Engineer: The target is a ketosteroid isomerase homolog from Ohtaekwangia. Its site spans a helix, strands and neighboring loops, and the binder is a nanobody.

Target sequence: MSTQDETQAINTLIDEYGKALNTADSQSIIDLYSDEGLFFPNHYRTINKHHLISKSGTFLKNNHFSIVFEIKDVVANGEFAFVQSTSTTTVRNLEEEKGVTKTSRDLFVLRKEQNLWKIYRYIFNDMHK

Starting nanobody: QVQLQESGGGLVQAGGSLRLSCAASGRTDDIIQMGWFRQAPGKEREFVAAVVLFIGSTYYADSVKGRFTISRDNAKNTVFLQMNSLKPEDTAVYYCAGRVPDPDPSSRDTTIYWGKGTQVTVSS

Structure prediction before any mutation:
Amino acid sequence: MSTQDETQAINTLIDEYGKALNTADSQSIIDLYSDEGLFFPNHYRTINKHHLISKSGTFLKNNHFSIVFEIKDVVANGEFAFVQSTSTTTVRNLEEEKGVTKTSRDLFVLRKEQNLWKIYRYIFNDMHK
Amino acid sequence: QVQLQESGGGLVQAGGSLRLSCAASGRTDDIIQMGWFRQAPGKEREFVAAVVLFIGSTYYADSVKGRFTISRDNAKNTVFLQMNSLKPEDTAVYYCAGRVPDPDPSSRDTTIYWGKGTQVTVSS
């Protein structure tokens, strides 16, 4: 694949991840992760693929979670790629009045497995303006 | 069911600090958010702070931003409220709250479980 084709495939992966999160589609989320993939939530234990299977759908649905990723940089080299993005998330808060929005910056490490890009590591932290 | 037990309340002078704890027991794996509300005498209960447990996001009422911090114990189902720079207007009963999804998998609704509260009194 050309470098432009690789960048397109990576953009598609991030877009599909956002859509899967926004629809609380646990199977789609899990399919986008490498079998050795890890998610690093803020102030929580590291989450592997098996843990995502059991909890993500209900968690996303019942918090009314939504997310928008804005890709800032993509660097691909061989079997690895690095994606920098910002994300805006909305969840319902305990008041139940309306959603609460946060901005974060994200780092994805992607790994190409059998000619398909997978999420190998994903971490984010809060952004202050 | 979920049970929530607060501790750490007490009397403190203005400008001081307190750390509240809330331990969850029972079906704690089902909890998706935990947080704190407070109620002063003659006033309605108001939101203070919350954490979304799976992703770790934290939220604060404007009146406590920069002074209060919600956090959690990595090894336990416990959340903390560190209250710094306390003011007399922070005097209230502080309640721990936990949000749990309804058991119907098609539902987007939740139930909020409440602790019995712990008194915080800030003297001038």

Analyst: The structures and outcomes here are a model's predictions, plausible but unverified by measurement. Numbering runs sequentially along each chain, without an antibody scheme. Each round is compared with the reference, the best design so far.

Engineer: Round one changes the binder's Val52 to Tyr and Leu53 to Asp in CDR2. Val52 rests against target Phe59, which Leu53 only grazes. What happens?

Analyst: The pair is predicted to be strongly deleterious, with no reliable placement on the target. Tyrosine may be too bulky beside that ring, though aspartate could contribute.

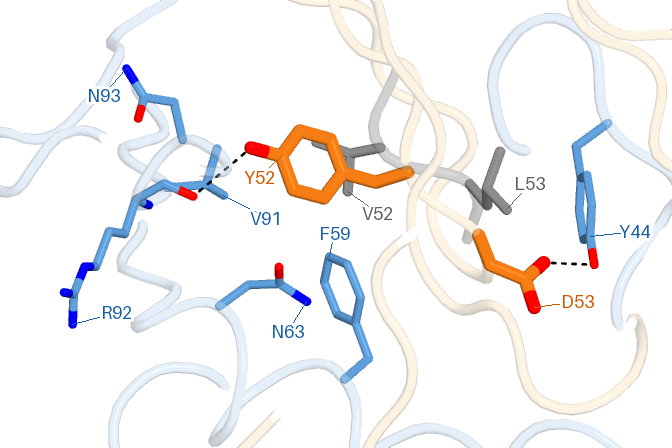
Val52 to Tyr and Leu53 to Asp near target Tyr44 and Phe59, with old side chains gray, new ones orange and target residues blue. Each close-up shows one of several predicted models, with close polar atoms joined by dashes; the text counts only contacts that most of the models share.

Engineer: What about Met34 to Phe and Arg108 to Leu? Met34 brushes target Leu94, while Arg108 contacts target Lys61 and makes backbone hydrogen bonds to His64 and Arg92.

Analyst: That is predicted to be deleterious. Phe34 stays peripheral, Leu108 keeps only Lys61, and binder Gln33 loses its hydrogen bond to target Asn63. The lost polar contacts may be responsible.

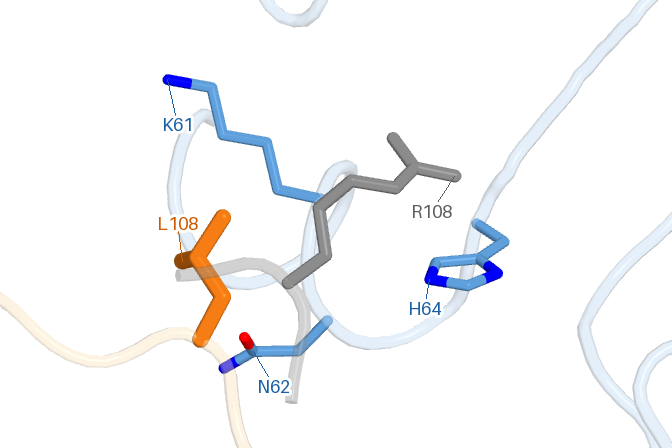
Arg108 to Leu beside target Lys61 and His64.

Engineer: And Gly35 to Leu with Thr110 to Leu? Gly35 hardly reaches target Leu94, and Thr110 skims target Asn62, Arg92 and Glu96.

Analyst: The prediction is strongly deleterious, without a dependable complex. Leucine may not fit where glycine sat, or may suit Thr110's polar surroundings poorly.

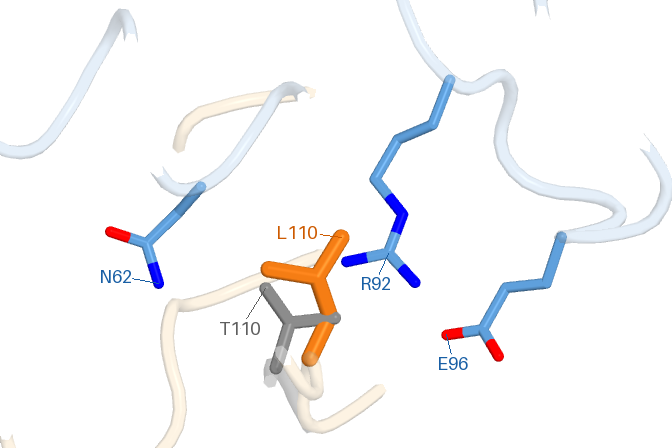
Thr110 to Leu, overlaid on the reference pose, near target Asn62, Arg92 and Glu96.

Engineer: Next come Ser106 to Lys and Thr110 to Pro in CDR3. Ser106 lightly touches target Lys61, and Thr110 has those same faint contacts.

Analyst: These are predicted to be strongly deleterious, and the binder finds no clear position. Lysine might repel Lys61, or proline might distort the loop.

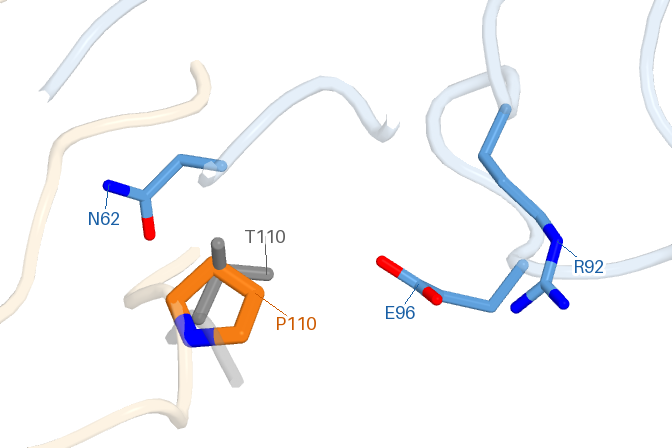
Thr110 to Pro near target Asn62, Arg92 and Glu96.

Engineer: How do Ser57 to Phe and Pro101 to Asn fare? Ser57 grazes target Lys102, and Pro101 lies against target Thr58 and Asn62.

Analyst: Together they are predicted to be beneficial, and both enter the reference. Phe57 covers target Val91, Val100 and Lys102, while Asn101 hydrogen-bonds to Asn62. Binder Thr58 also gains a hydrogen bond to Lys102. A ring plausibly suits the strands' nonpolar surface, and an amide the polar helix, but their contributions cannot be separated.

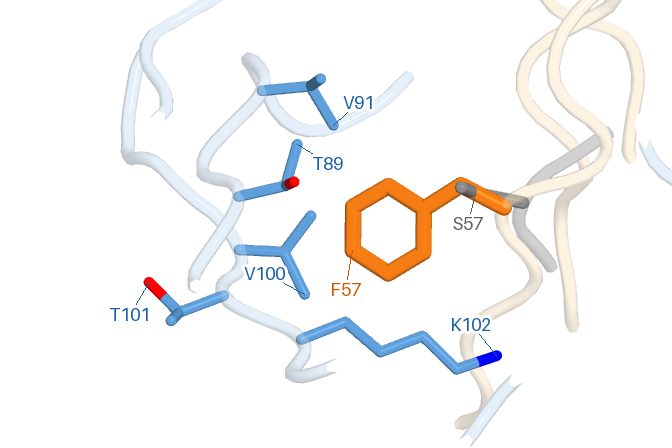
Ser57 to Phe among target Val91, Val100 and Lys102.

Engineer: Then Arg99 to Ser and Arg108 to Tyr? Arg99 contacts target Arg92 and Leu94 and hydrogen-bonds to the Asn93 and Leu94 backbone. Arg108 leans on target Lys61.

Analyst: This round is predicted to be deleterious. Tyr108 retains Lys61, but Ser99 scarcely reaches the target. Losing those hydrogen bonds probably outweighs any relief from neighboring positive charges.

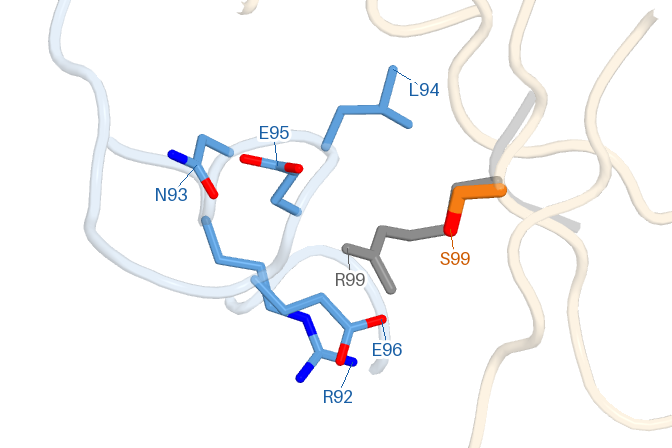
Arg99 to Ser beside target Arg92, Asn93 and Leu94.

Engineer: Consider Ile55 to Glu and Tyr59 to Arg. Ile55 nestles among target Phe39, Phe59 and Phe65, pairing backbones with Asn42. Binder Tyr59 contacts target Asn93 and Val100 and hydrogen-bonds to Leu94's backbone.

Analyst: The predicted effect is strongly deleterious, with no trustworthy arrangement. Burying a charge among phenylalanines is probably costly, and losing the tyrosine may add to that.

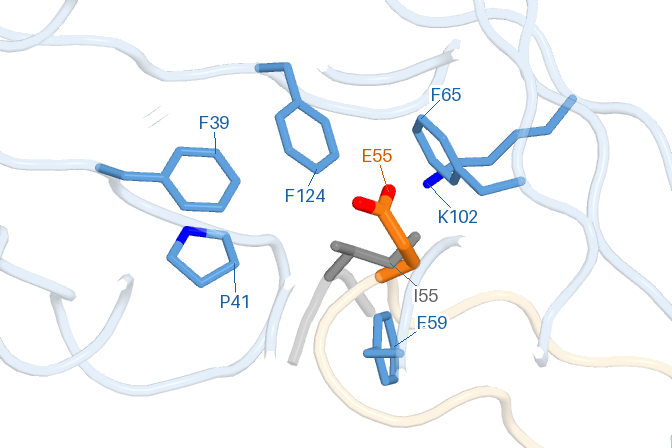
Ile55 to Glu among target Phe39, Phe59 and Phe65.

Engineer: What of Phe57 to Leu and Arg99 to Gln? Phe57 covers target Val91, Val100 and Lys102, and Arg99 holds the backbone of target Asn93 and Leu94.

Analyst: They are predicted to be strongly deleterious. No convincing complex forms, perhaps because leucine lacks the flat face and glutamine the reach.

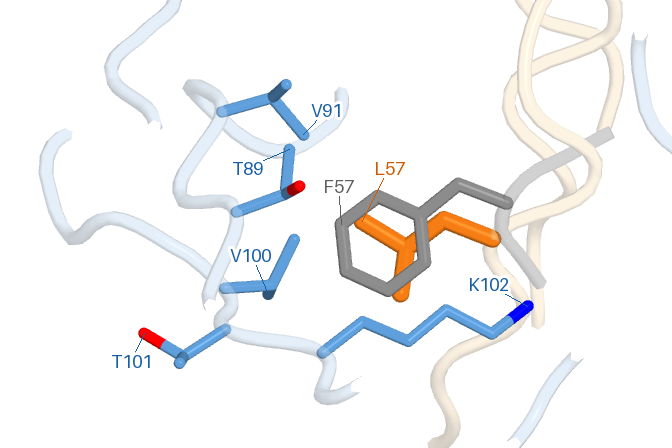
Phe57 to Leu near target Val91, Val100 and Lys102.

Engineer: And Ile32 to Leu with Ile55 to Ala? Ile32, in CDR1, touches target Phe59, Asn62 and Asn63, while Ile55 fills the phenylalanine cluster.

Analyst: The combination is predicted to be deleterious. Leu32 loses Asn63, and Ala55 keeps the backbone bond to target Asn42 but leaves the rings. Alanine is probably too small there.

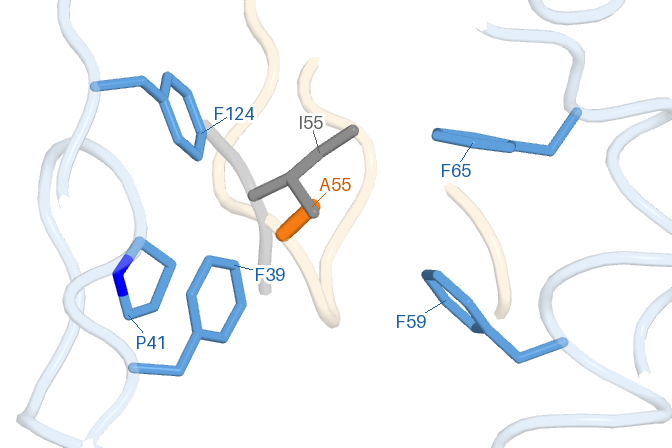
Ile55 to Ala facing target Phe39, Phe59 and Phe65.

Engineer: Round ten brings Leu53 to Glu and Ile112 to Leu. Leu53 skims target Phe59, and Ile112, in CDR3, skims target Leu94 and Glu95.

Analyst: This pair is predicted to be beneficial and joins the reference. Leu112 settles against Leu94, Glu53 only brushes target Tyr44 and Phe59, and binder Thr110 gains a hydrogen bond to target Glu96. Leucine's different branching may fit that target loop better.

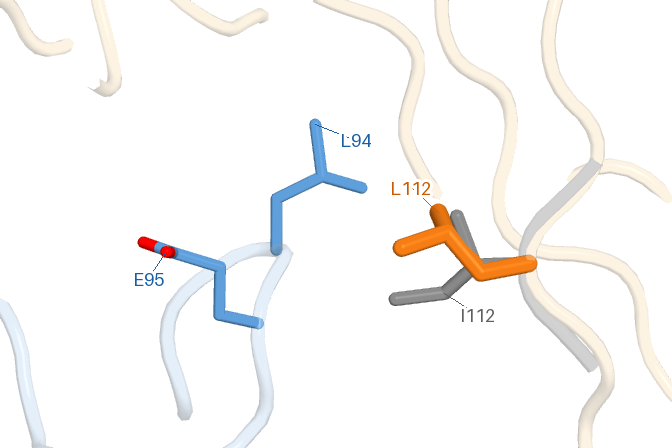
Ile112 to Leu beside target Leu94 and Glu95.

Engineer: How about Ile32 to Ser and Tyr59 to Trp? Ile32 meets target Phe59, Asn62 and Asn63, and Tyr59 meets target Asn93, Leu94 and Val100.

Analyst: Strongly deleterious is the prediction. Ser32 merely grazes Asn63, and Trp59 contacts target Val91 and Val100 without tyrosine's hydrogen bond. Lost helix packing and the missing hydroxyl could both matter.

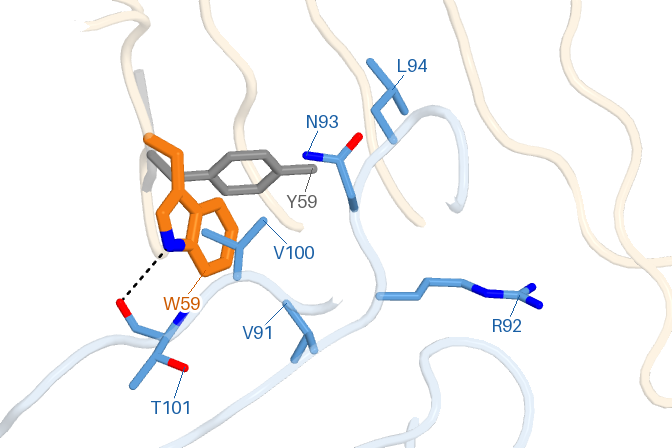
Tyr59 to Trp near target Val91, Leu94 and Val100.

Engineer: Next are Gly35 to Ile and Val52 to Thr. Gly35 is just within reach of target Leu94, and Val52 sits against target Phe59 and Val91.

Analyst: These are predicted to be strongly deleterious, leaving the placement uncertain. Isoleucine may crowd glycine's space, and threonine puts a hydroxyl into a nonpolar contact.

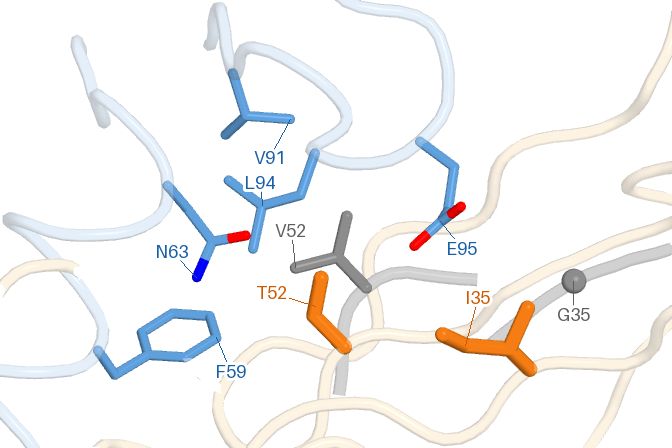
Val52 to Thr and Gly35 to Ile near target Phe59, Val91 and Leu94.

Engineer: And Ala50 to Val with Phe54 to Leu in CDR2? Ala50 contacts target Leu94, and Phe54 contacts target Ile47, His51, Leu52 and Phe59.

Analyst: That round is predicted to be strongly deleterious. Val50 keeps Leu94 and Leu54 meets target Ser56 and Phe59, but the binder shifts, and its Phe57 loses target Val91 and Val100. Either the added bulk or the missing ring could cause the shift.

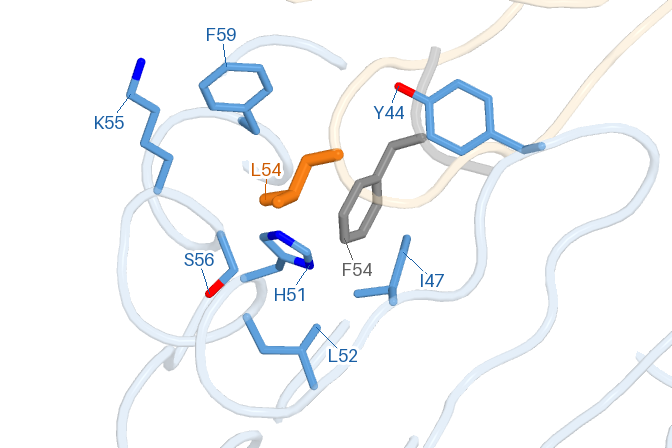
Phe54 to Leu near target Ile47, Ser56 and Phe59.

Engineer: What follows from Glu53 to Leu and Pro105 to Gly? Glu53 brushes target Tyr44 and Phe59, and Pro105 brushes target Thr58.

Analyst: They are predicted to be neutral, so the reference stands. Leu53 grazes Phe59, and Gly105 has no lasting contact. This hints that Leu112 mattered more than Glu53 in round ten, though the glycine clouds the comparison.

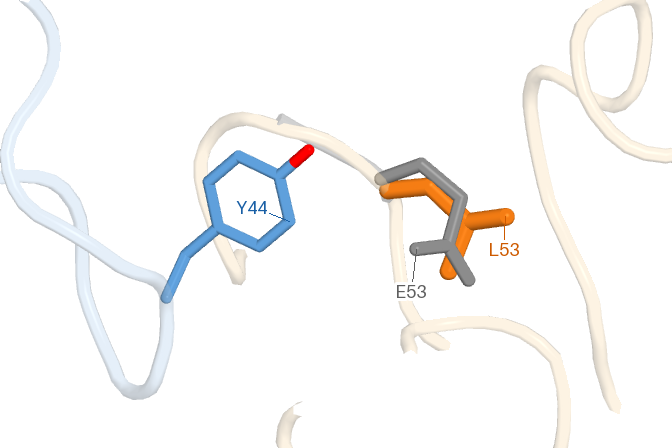
Glu53 to Leu beside target Tyr44.

Engineer: Then Asp29 to Ser in CDR1 and Asp109 to Pro in CDR3? Asp29's backbone hydrogen-bonds to target Lys55, and Asp109 lightly touches target Asn62.

Analyst: The substitutions are predicted to be beneficial, and both carry forward. Ser29 and Pro109 only skim those same partners, while binder Glu53 gains a hydrogen bond to target Tyr44. The contacts do not readily explain the gain.

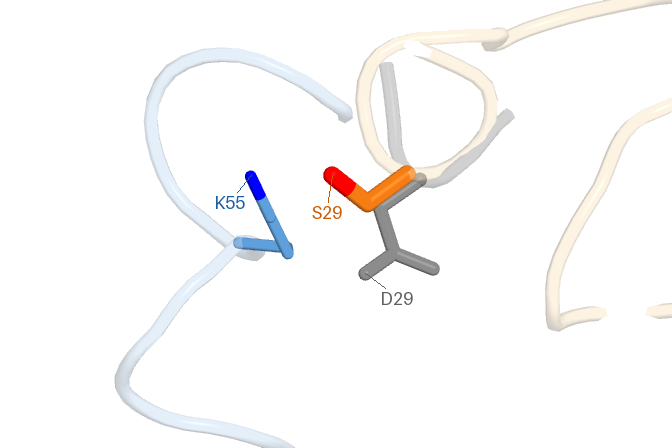
Asp29 to Ser beside target Lys55.

Engineer: What about Phe54 to Lys and Phe57 to Trp? Phe54 now rests on target Ile47 and Phe59, and Phe57 on target Thr89, Val100, Thr101 and Lys102.

Analyst: The pair is predicted to be deleterious. Lys54 keeps only Phe59, Trp57 keeps Thr89 and Lys102, and binder Thr58 loses a hydrogen bond to Lys102. Lysine likely suits the nonpolar patch poorly, and tryptophan may be oversized.

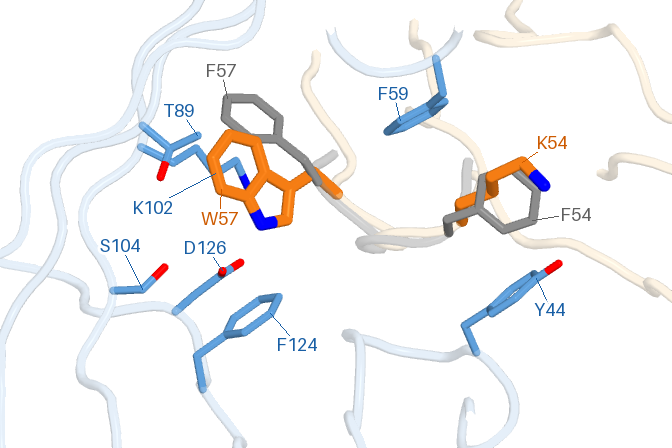
Phe57 to Trp and Phe54 to Lys near target Phe59, Thr89 and Lys102.

Engineer: And Val52 to Ile with Phe54 to Tyr? Both old residues contact target Phe59, and Phe54 also reaches target Ile47.

Analyst: This is predicted to be neutral, leaving the reference unchanged. Both keep Phe59, Ile52 adds target Val91, and Tyr54 trades Ile47 for target Tyr44. Preserving a branched nonpolar residue and a ring probably explains the tolerance.

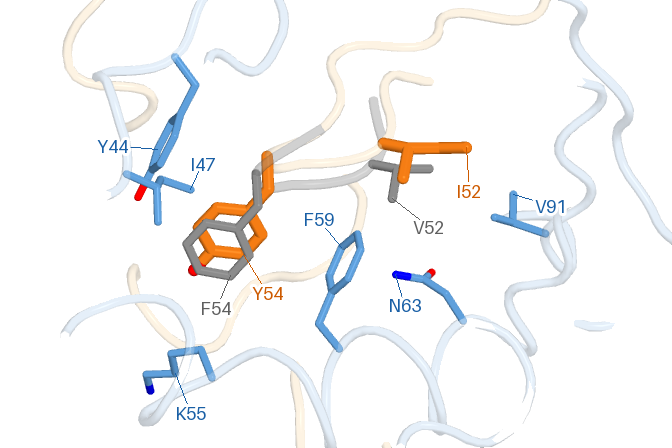
Phe54 to Tyr and Val52 to Ile near target Tyr44, Phe59 and Val91.

Engineer: Which design is best overall?

Analyst: The one carrying Asp29 to Ser, Leu53 to Glu, Ser57 to Phe, Pro101 to Asn, Asp109 to Pro and Ile112 to Leu. It is predicted to be far better than the start, with a confidently modelled interface.

Final nanobody: QVQLQESGGGLVQAGGSLRLSCAASGRTSDIIQMGWFRQAPGKEREFVAAVVEFIGFTYYADSVKGRFTISRDNAKNTVFLQMNSLKPEDTAVYYCAGRVNDPDPSSRPTTLYWGKGTQVTVSS

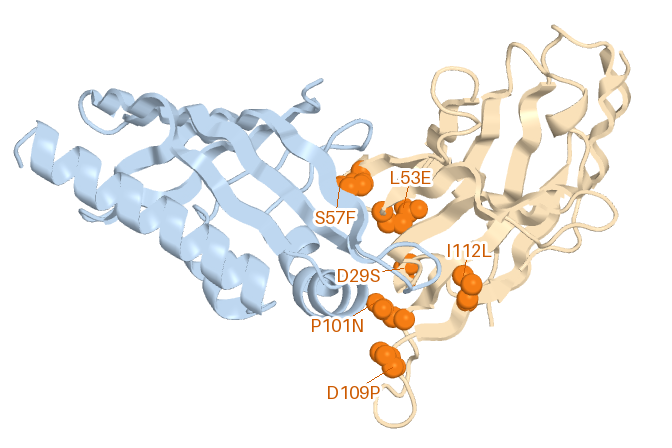
The final complex, with the target pale blue, the binder pale orange and side chains that differ from the start as orange spheres.

Engineer: So what does this target want from a binder?

Analyst: The predictions favor nonpolar packing around target Phe59, from binder Ile32, valine or isoleucine at 52, an aromatic ring at 54, and Ile55. They favor Phe57 on the target's strands, and binder Gln33, Phe37, Tyr59, Arg99 and Leu112 around target Leu94. Polar contacts complete the interface, with binder Asn101 hydrogen-bonding to target Thr58 and Asn62, and binder Arg99 forming a salt bridge with target Glu96.

They disfavor charge at binder positions 54 and 55, small residues at 32 and 55, bulk at 35, tyrosine or threonine at 52, and replacing Phe57, Tyr59, Arg99, Arg108 or Thr110 with the residues tried. Because substitutions come in pairs, each single-position preference remains an inference.